# Designing a minibinder for a Bifidobacterium IrrE-like protein

The binder covers a patch of strands, flanking loops and nearby helices on an IrrE N-terminal-like domain-containing protein from Bifidobacterium. The starting 66-residue minibinder meets this surface with two helices, a short strand and its tail.

Target: MQKGSRQTGSLSIDSTQHASAFGAANQAGSFHITGGCSLDSFLDRAGREHIRVIEQPLPNGLCGAWHEASRTIFLHDRLNQRQRRCTLCHELIHARHHDPGCGSQYGVRCERRCRRETALALISPVDYGMAETVYEGNTWMMAVELGVTIQVLEDYRQLLYDSGVCAQ

Starting binder: SRIEELLEKAKSYPEGSPERKEYIDQIIEEIRKNLGNPEAIYEFIRLLAENPDLIPLTFYPKSALQ

The predicted pose of the binder on its target:
Amino acid sequence: MQKGSRQTGSLSIDSTQHASAFGAANQAGSFHITGGCSLDSFLDRAGREHIRVIEQPLPNGLCGAWHEASRTIFLHDRLNQRQRRCTLCHELIHARHHDPGCGSQYGVRCERRCRRETALALISPVDYGMAETVYEGNTWMMAVELGVTIQVLEDYRQLLYDSGVCAQ
Amino acid sequence: SRIEELLEKAKSYPEGSPERKEYIDQIIEEIRKNLGNPEAIYEFIRLLAENPDLIPLTFYPKSALQ
């Protein structure tokens, strides 16, 4: 038995139950299911959706921004590959929802939804479970293995915690 | 600058007031007009990031990318 102390055998069933909580949004949008999740796939999606992507310096430690009125994504021009992949995915999700801005309670909800959907788009339950087993929960090593930033990995963990899939 | 003037005027009105909304709409138009000017966009994003209640943009901060 290659299992750790966790109940990994029930995850496929839990993934089905987990999917029912997210199924309507994921299936209706198809963003998380189709088109792939590589950086190149996201760039191709932006082009197909007539979304301008401008890479330039950004202030105040920002990695990206979405401007709904012009349908433009701004990406910081010095991101590493994991940062670019995660940031582009994040901004494309704002684009899909036509999110207007961050400055209100509505903006806070939009950002929280966007972070949740980004984590679900970039991390599969199977890949997460394998990475957790191999790296024994080491956050940095798992983020590198999954090709995401630490924040995206932590957002995914929060979703698992909130859904009751993992024992606390 | 035009952007700084619009920001100061928007801030001088209460949240939800029609005057603030009108200045926010003008801020949005200034962004659209300046998409081809990276230095203007840089400064505009800086000013808006420092005024979160006025943002016509969504932001993804670098601290989220550790």
């Amino acid at each position: 038995m290659q299992k750790g102390s966790r109940q990994t055998g029930s995850l496929s069933i839990d993934s089905t139950q987990h999917a029912s909580a997210f199924g309507a949004a994921n299936q209706a949008g198809s963003f998380h299911i189709t088109g792939g999740c590589s950086l190149d796939s996201f760039l191709d999606r932006a082009g197909r959706e007539h979304i301008r992507v401008i890479e330039q310096p950004l202030p105040n430690g920002l990695c990206g921004a979405w401007h709904e009125a012009s349908r433009t994504i701004f990406l910081h021009d010095r991101l590493n590959q994991r940062q670019r992949r995660c940031t582009l995915c994040h901004e494309l999700i704002h684009a899909r929802h036509h999110d207007p801005g961050c400055g209100s309670q509505y903006g806070v909800r939009c950002e929280r939804r966007c972070r949740r959907e980004t984590a679900l788009a970039l991390i599969s339950p199977v890949d997460y479970g394998m990475a957790e087993t191999v790296y024994e929960g080491n956050t940095w090593m798992m983020a590198v293995e999954l090709g995401v930033t630490i924040q995206v990995l932590e957002d995914y963990r929060q979703l698992l915690y909130d859904s009751g899939v993992c024992a606390q | 600058s035009r952007i700084e003037e619009l920001l100061e005027k928007a801030k001088s009105y209460p949240e939800g007031s029609p005057e603030r909304k009108e200045y926010i709409d003008q801020i949005i138009e200034e962004i659209r007009k300046n998409l081809g000017n990276p230095e203007a966009i840089y400064e505009f994003i800086r000013l808006l990031a420092e005024n979160p209640d006025l943002i016509p943009l969504t932001f993804y901060p670098k601290s989220a990318l550790q």

All structures and outcomes here are computed, not measured. Each candidate mutates the current lead, initially the starting binder, and is compared with it.

## Candidate 1: A64Q

The binder's Ala64, in the tail, rests on the target's Gln151. I only have budget for variants that improve binding. Does A64Q qualify?

Prediction: It doesn't; modelled binding is flat, and the lead stays. The longer glutamine touches the same residue and finds no new partner.

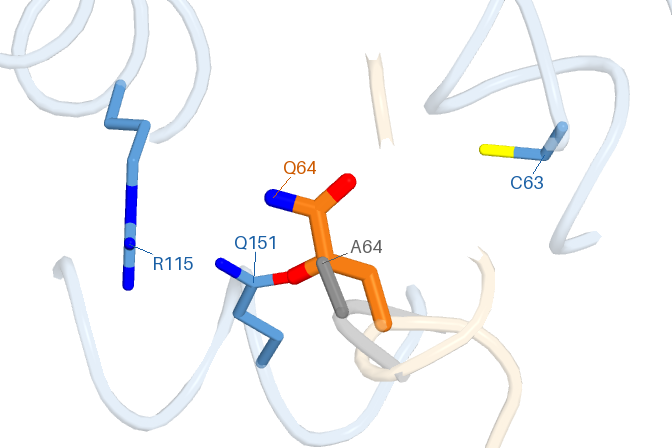
A64Q near the target's Cys63, Arg115 and Gln151, with the old side chain gray, the new one orange and target residues blue. Throughout, dashed lines are the polar contacts of just the one model drawn; the discussion ignores those that don't recur across predictions.

## Candidate 2: Y42F

The binder's Tyr42, in helix 3, lies against the target's Pro57, Leu58 and Pro59. Is the Y42F variant a stronger binder?

Prediction: No, it is expected to be far weaker, with no reliable bound arrangement. Only a hydroxyl is removed, and the tyrosine's contacts don't explain why that matters.

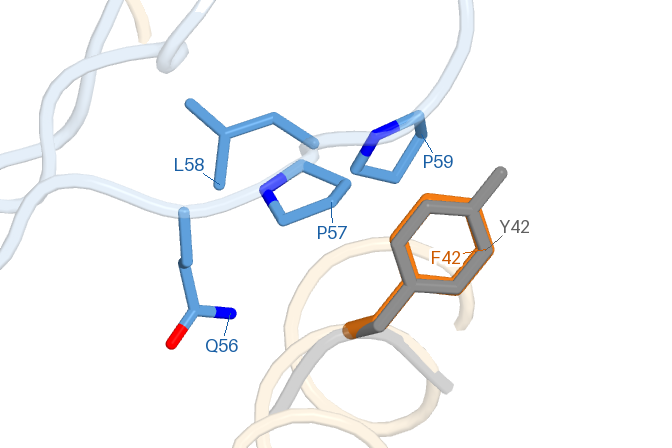
Y42F beside the target's Gln56, Pro57, Leu58 and Pro59.

## Candidate 3: T58R

In the binder's strand, Thr58 pairs its backbone with the target's Trp66 and touches His94 and Gly101. Does T58R improve binding, or is it a liability?

Prediction: It's a liability in the model. Arginine adds a salt bridge to the target's Glu111 and hydrogen bonds to nearby backbone. However, the binder's Leu57 loses its backbone bond to the target's Cys102, which may outweigh those gains.

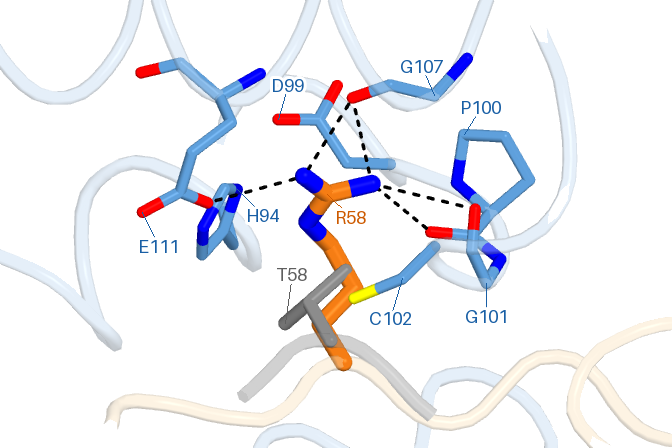
T58R among the target's His94, Gly101, Cys102 and Glu111.

## Candidate 4: P38G and A64M

The binder's Pro38, in helix 3, hydrogen-bonds through its backbone to the target's Gln56, while Ala64 touches the target's Gln151. Can you tell me whether P38G with A64M damages the interface?

Prediction: Yes, computed binding suffers badly, and no convincing complex emerges. Glycine may loosen the helix, but neither mutation is tested alone.

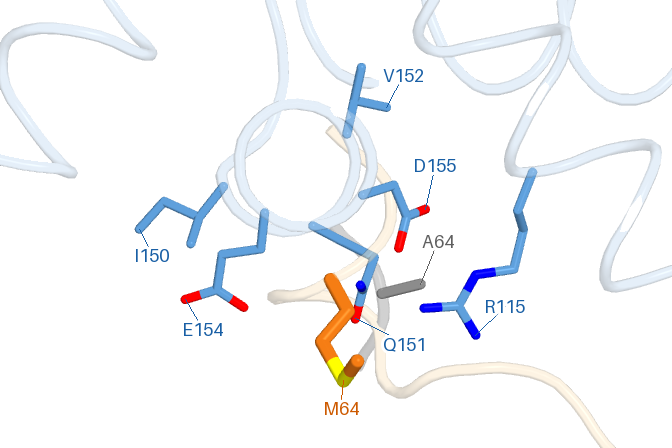
A64M, laid onto the earlier design's pose, near the target's Ile150 and Gln151.

## Candidate 5: I31V and L35K

The binder's Ile31, in helix 2, contacts the target's His67, and Leu35, in the following loop, contacts the target's Phe74. What do I31V and L35K do to the strength of the complex?

Prediction: They weaken the modelled complex. The binder sits differently, with valine on the target's Pro125 and Val126 and lysine forming a salt bridge to Asp127. Reduced hydrophobic packing may make the original site less attractive.

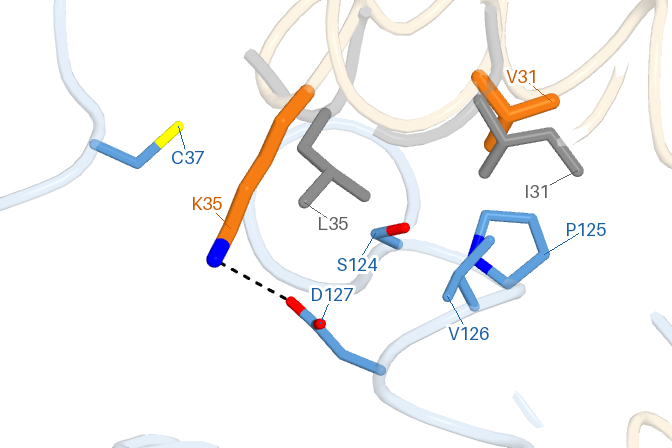
L35K and I31V near the target's Pro125, Val126 and Asp127, with the old binder laid onto the new pose.

## Candidate 6: L35I and Q66D

The binder's Leu35 touches the target's Phe74, and its terminal Gln66 rests on the target's Ile150, backbone bonded to backbone. On a budget for improvements only, does L35I with Q66D qualify?

Prediction: It qualifies; predicted binding goes up, making this the current lead. Isoleucine contacts the target's Arg52, Thr72 and Phe74. Aspartate hydrogen-bonds to the backbone of the target's Ile150 and Gln151, plausibly anchoring the tail. Either mutation could be responsible.

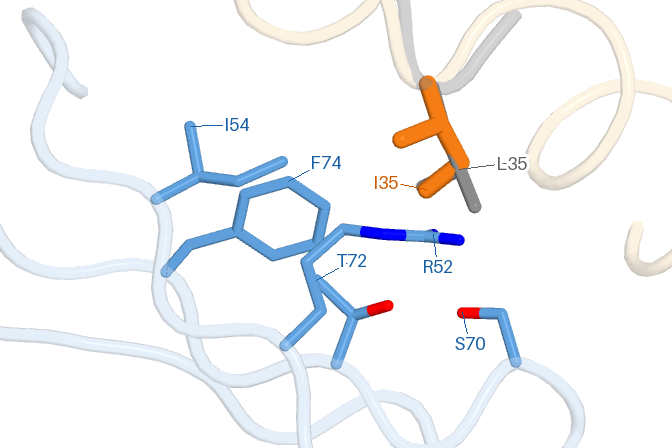
L35I beside the target's Arg52, Thr72 and Phe74.

## Candidate 7: R46Q and F59H

The binder's Arg46, in helix 3, grazes the target's Pro59. Its strand residue Phe59 sits against the target's Leu62, Ala65 and Cys102. Is the variant with R46Q and F59H a stronger binder?

Prediction: No, it is predicted to be much weaker. Glutamine contacts the target's Pro59, but histidine keeps only Leu62. The more polar ring may suit this nonpolar patch poorly, though its effect isn't isolated.

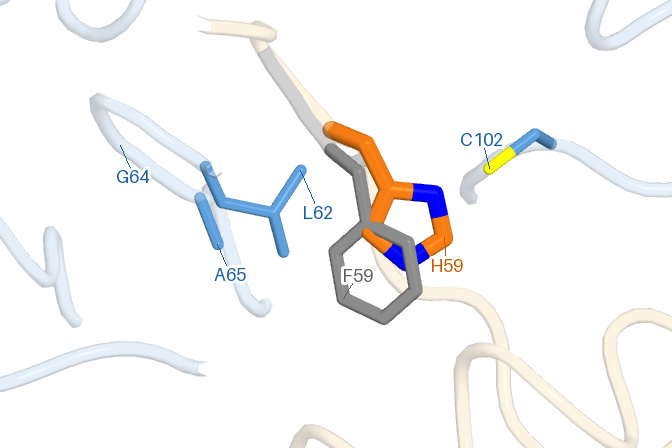
F59H beside the target's Leu62, Ala65 and Cys102.

## Candidate 8: Y42P and K62N

The binder's Tyr42 covers the target's Pro57 to Pro59. Lys62, in its tail, shares a backbone bond with the target's Gly61 and touches Cys63. Do Y42P and K62N improve binding, or are they a liability?

Prediction: They are a severe liability, leaving no dependable modelled pose. Proline removes the ring and can disrupt a helix, although K62N may contribute too.

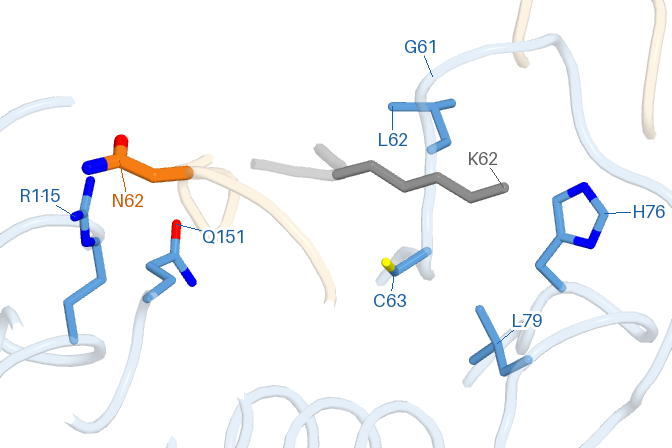
K62N, laid onto the earlier design's pose, near the target's Gly61, Leu62 and Cys63.

## Candidate 9: I28G and I35L

The binder's Ile28, in helix 2, brushes the target's His67 and Ala69, while Ile35 contacts the target's Arg52, Thr72 and Phe74. Would I28G with I35L damage the interface?

Prediction: No, computed binding benefits, and this becomes the current lead. Glycine makes little contact, and the restored leucine trades the target's Thr72 for the more hydrophobic Ile54. The binder's Ile55 also gains a backbone bond to the target's Gly103. The pair may let the binder settle more closely.

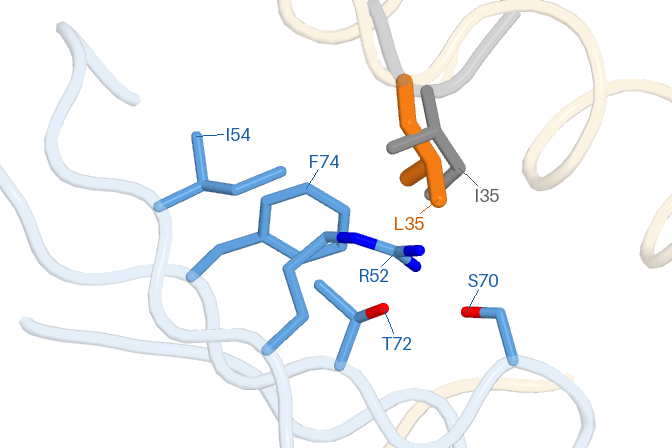
I35L beside the target's Arg52, Ile54, Thr72 and Phe74.

## Candidate 10: Y60L

Just past the binder's strand, Tyr60 pairs its backbone with the target's Cys63 and Gly64, touches Thr87 and His90, and hydrogen-bonds to Gln151. What does Y60L do to the strength of the complex?

Prediction: It weakens the computed complex. Leucine keeps the backbone pairing but loses the target's Gln151, suggesting that tyrosine's reach and hydroxyl are useful.

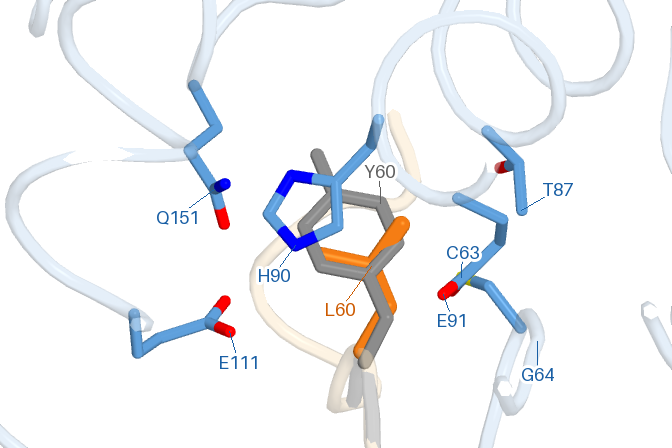
Y60L among the target's Cys63, Thr87, His90 and Gln151.

## Candidate 11: Y60Q

The binder's Tyr60 reaches from the target's Cys63 and Gly64 to His90 and Gln151. If I can only fund better binders, does Y60Q qualify?

Prediction: It doesn't; expected binding drops sharply. Glutamine hydrogen-bonds to the target's His90 but, like leucine, misses Gln151. Polarity alone apparently cannot replace the large ring.

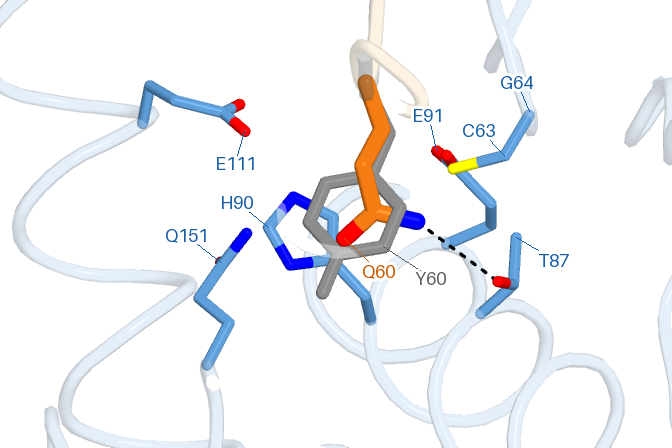
Y60Q among the target's Cys63, Thr87, His90 and Gln151.

## Candidate 12: L35Q

The binder's Leu35 nestles against the target's Arg52, Ile54 and Phe74. Is the L35Q variant a stronger binder?

Prediction: No, it is modelled as weaker. Glutamine hydrogen-bonds to the target's Ser70 and Thr72 but leaves Arg52 and Ile54. Hydrophobic packing seems worth more here than polar bonds.

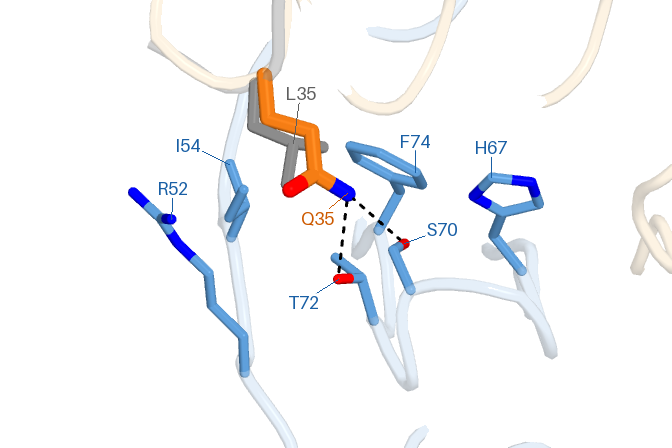
L35Q near the target's Ile54, Ser70, Thr72 and Phe74.

## Candidate 13: R32F

The binder's Arg32, in helix 2, leans on the target's Ser70. Does R32F improve binding, or is it a liability?

Prediction: It's a predicted liability. Phenylalanine touches the same serine, so the contacts don't explain the decline.

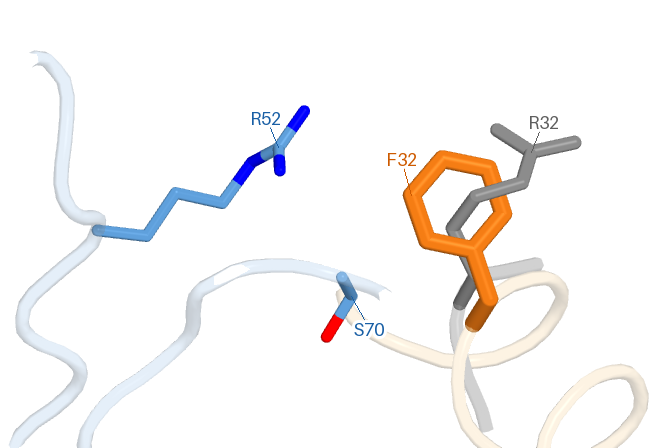
R32F beside the target's Arg52 and Ser70.

## Candidate 14: Y60F and S63N

The binder's Tyr60 hydrogen-bonds to the target's Gln151, which Ser63 in the binder's tail also touches. Do Y60F and S63N damage the interface?

Prediction: Yes, modelled binding suffers heavily, with no trustworthy placement of the binder. Losing the hydroxyl would fit the earlier Tyr60 results, but S63N could also be responsible.

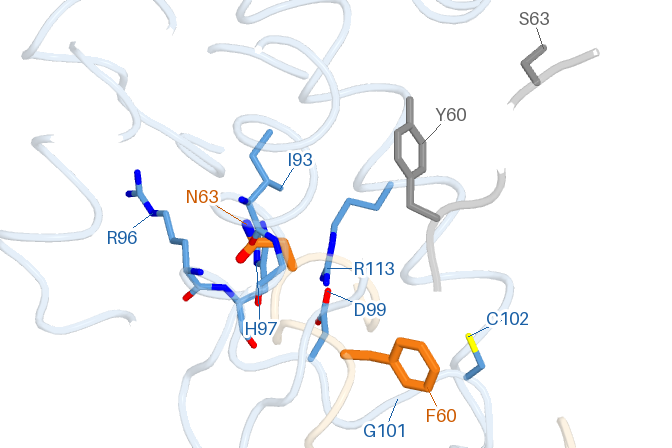
Y60F and S63N, laid onto the earlier design's pose, with the target's His94, His97 and Cys102.

## Candidate 15: P56Q

Pro56, in the binder's strand, only skims the target's Trp66, His67, Pro100 and Gly101. What does P56Q do to the strength of the complex?

Prediction: It strengthens the predicted complex and becomes the current lead. Glutamine pairs its backbone with the target's Trp66, hydrogen-bonds to the Gly101 backbone, and contacts His94, Asp99 and Cys102. The pose shifts, with position 56 taking the role Thr58 had. Unlike proline, glutamine has a backbone NH, which probably permits this new strand alignment.

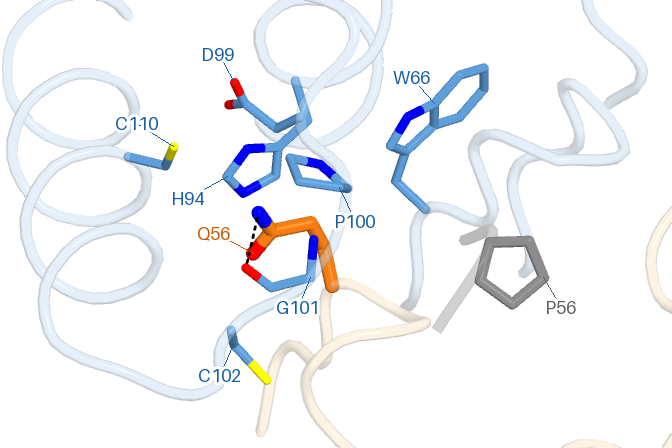
P56Q among the target's Trp66, His94, Gly101 and Cys102, with the old binder laid onto the new pose.

## Candidate 16: P52F and Y60D

The binder's loop residue Pro52 now shares backbone bonds with the target's Cys102 and Gly103. Its Tyr60 bonds to the target's Gly61 backbone and contacts Leu62, Cys63, His76 and Leu79. With budget only for gains, does P52F with Y60D qualify?

Prediction: It doesn't; computed binding falls steeply. Phenylalanine finds no stable contact, and aspartate only grazes the target. Both anchors are lost, so either could account for the fall.

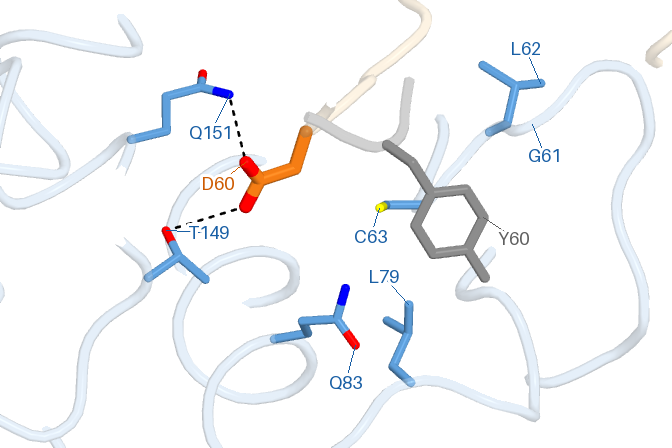
Y60D near the target's Gly61, Leu62, Cys63 and Leu79.

## Candidate 17: I55F and T58I

The binder's loop residue Ile55 touches the target's Ala65 and His67, with backbone bonds to Pro100 and Cys102. Its Thr58 pairs with the target's Cys63 and Gly64 and hydrogen-bonds to Glu91. Is the variant with I55F and T58I a stronger binder?

Prediction: No, it is expected to be far weaker, with no credible bound pose. Phenylalanine may crowd its site, and isoleucine lacks threonine's hydroxyl, but their effects can't be separated.

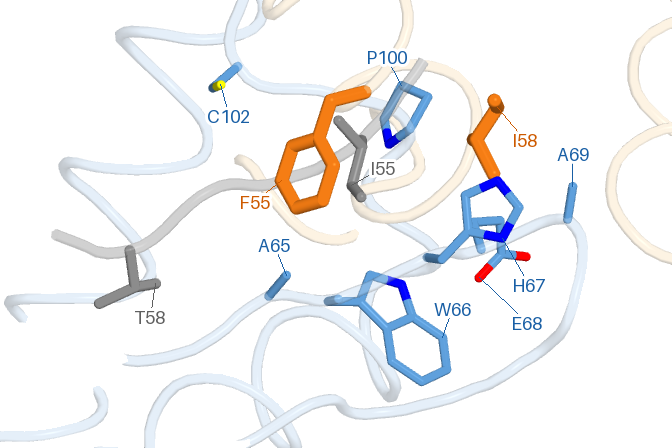
I55F and T58I, laid onto the earlier design's pose, with the target's Ala65, His67, Pro100 and Cys102.

## What does this target want?

The best design is candidate 15, which differs from the start by I28G, P56Q and Q66D. It is predicted to bind far better, with a confidently modelled interface.

Final binder: SRIEELLEKAKSYPEGSPERKEYIDQIGEEIRKNLGNPEAIYEFIRLLAENPDLIQLTFYPKSALD

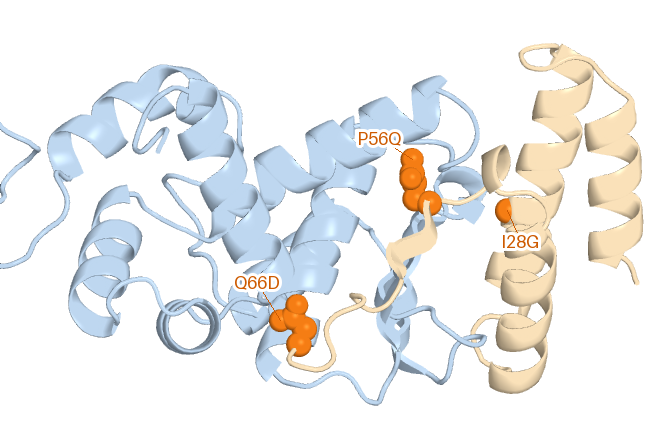
The final complex, with the target pale blue, the binder pale orange and side chains that differ from the start as orange spheres.

The predictions favor a binder strand paired with the target's Cys63 to Trp66, and a preceding loop bonded to the backbone of the target's Pro100 to Gly103. In the binder, that means glutamine rather than proline at 56 and a threonine at 58 that reaches the target's Glu91.

They also favor hydrophobic Leu35 against the target's Ile54 and Phe74, and tyrosines at binder positions 42 and 60. The binder's Arg32 is preferred to phenylalanine, and its Ile55 and Phe59 are worth keeping, though changed only in pairs. Its Asp66, also never tested alone, ends up bonded to the target's Ile150 and Gln151 backbone, with a salt bridge to Arg82.

The predictions argue against polar residues at binder position 35, replacing either tyrosine, and adding side-chain bonds at the expense of backbone pairing or hydrophobic packing.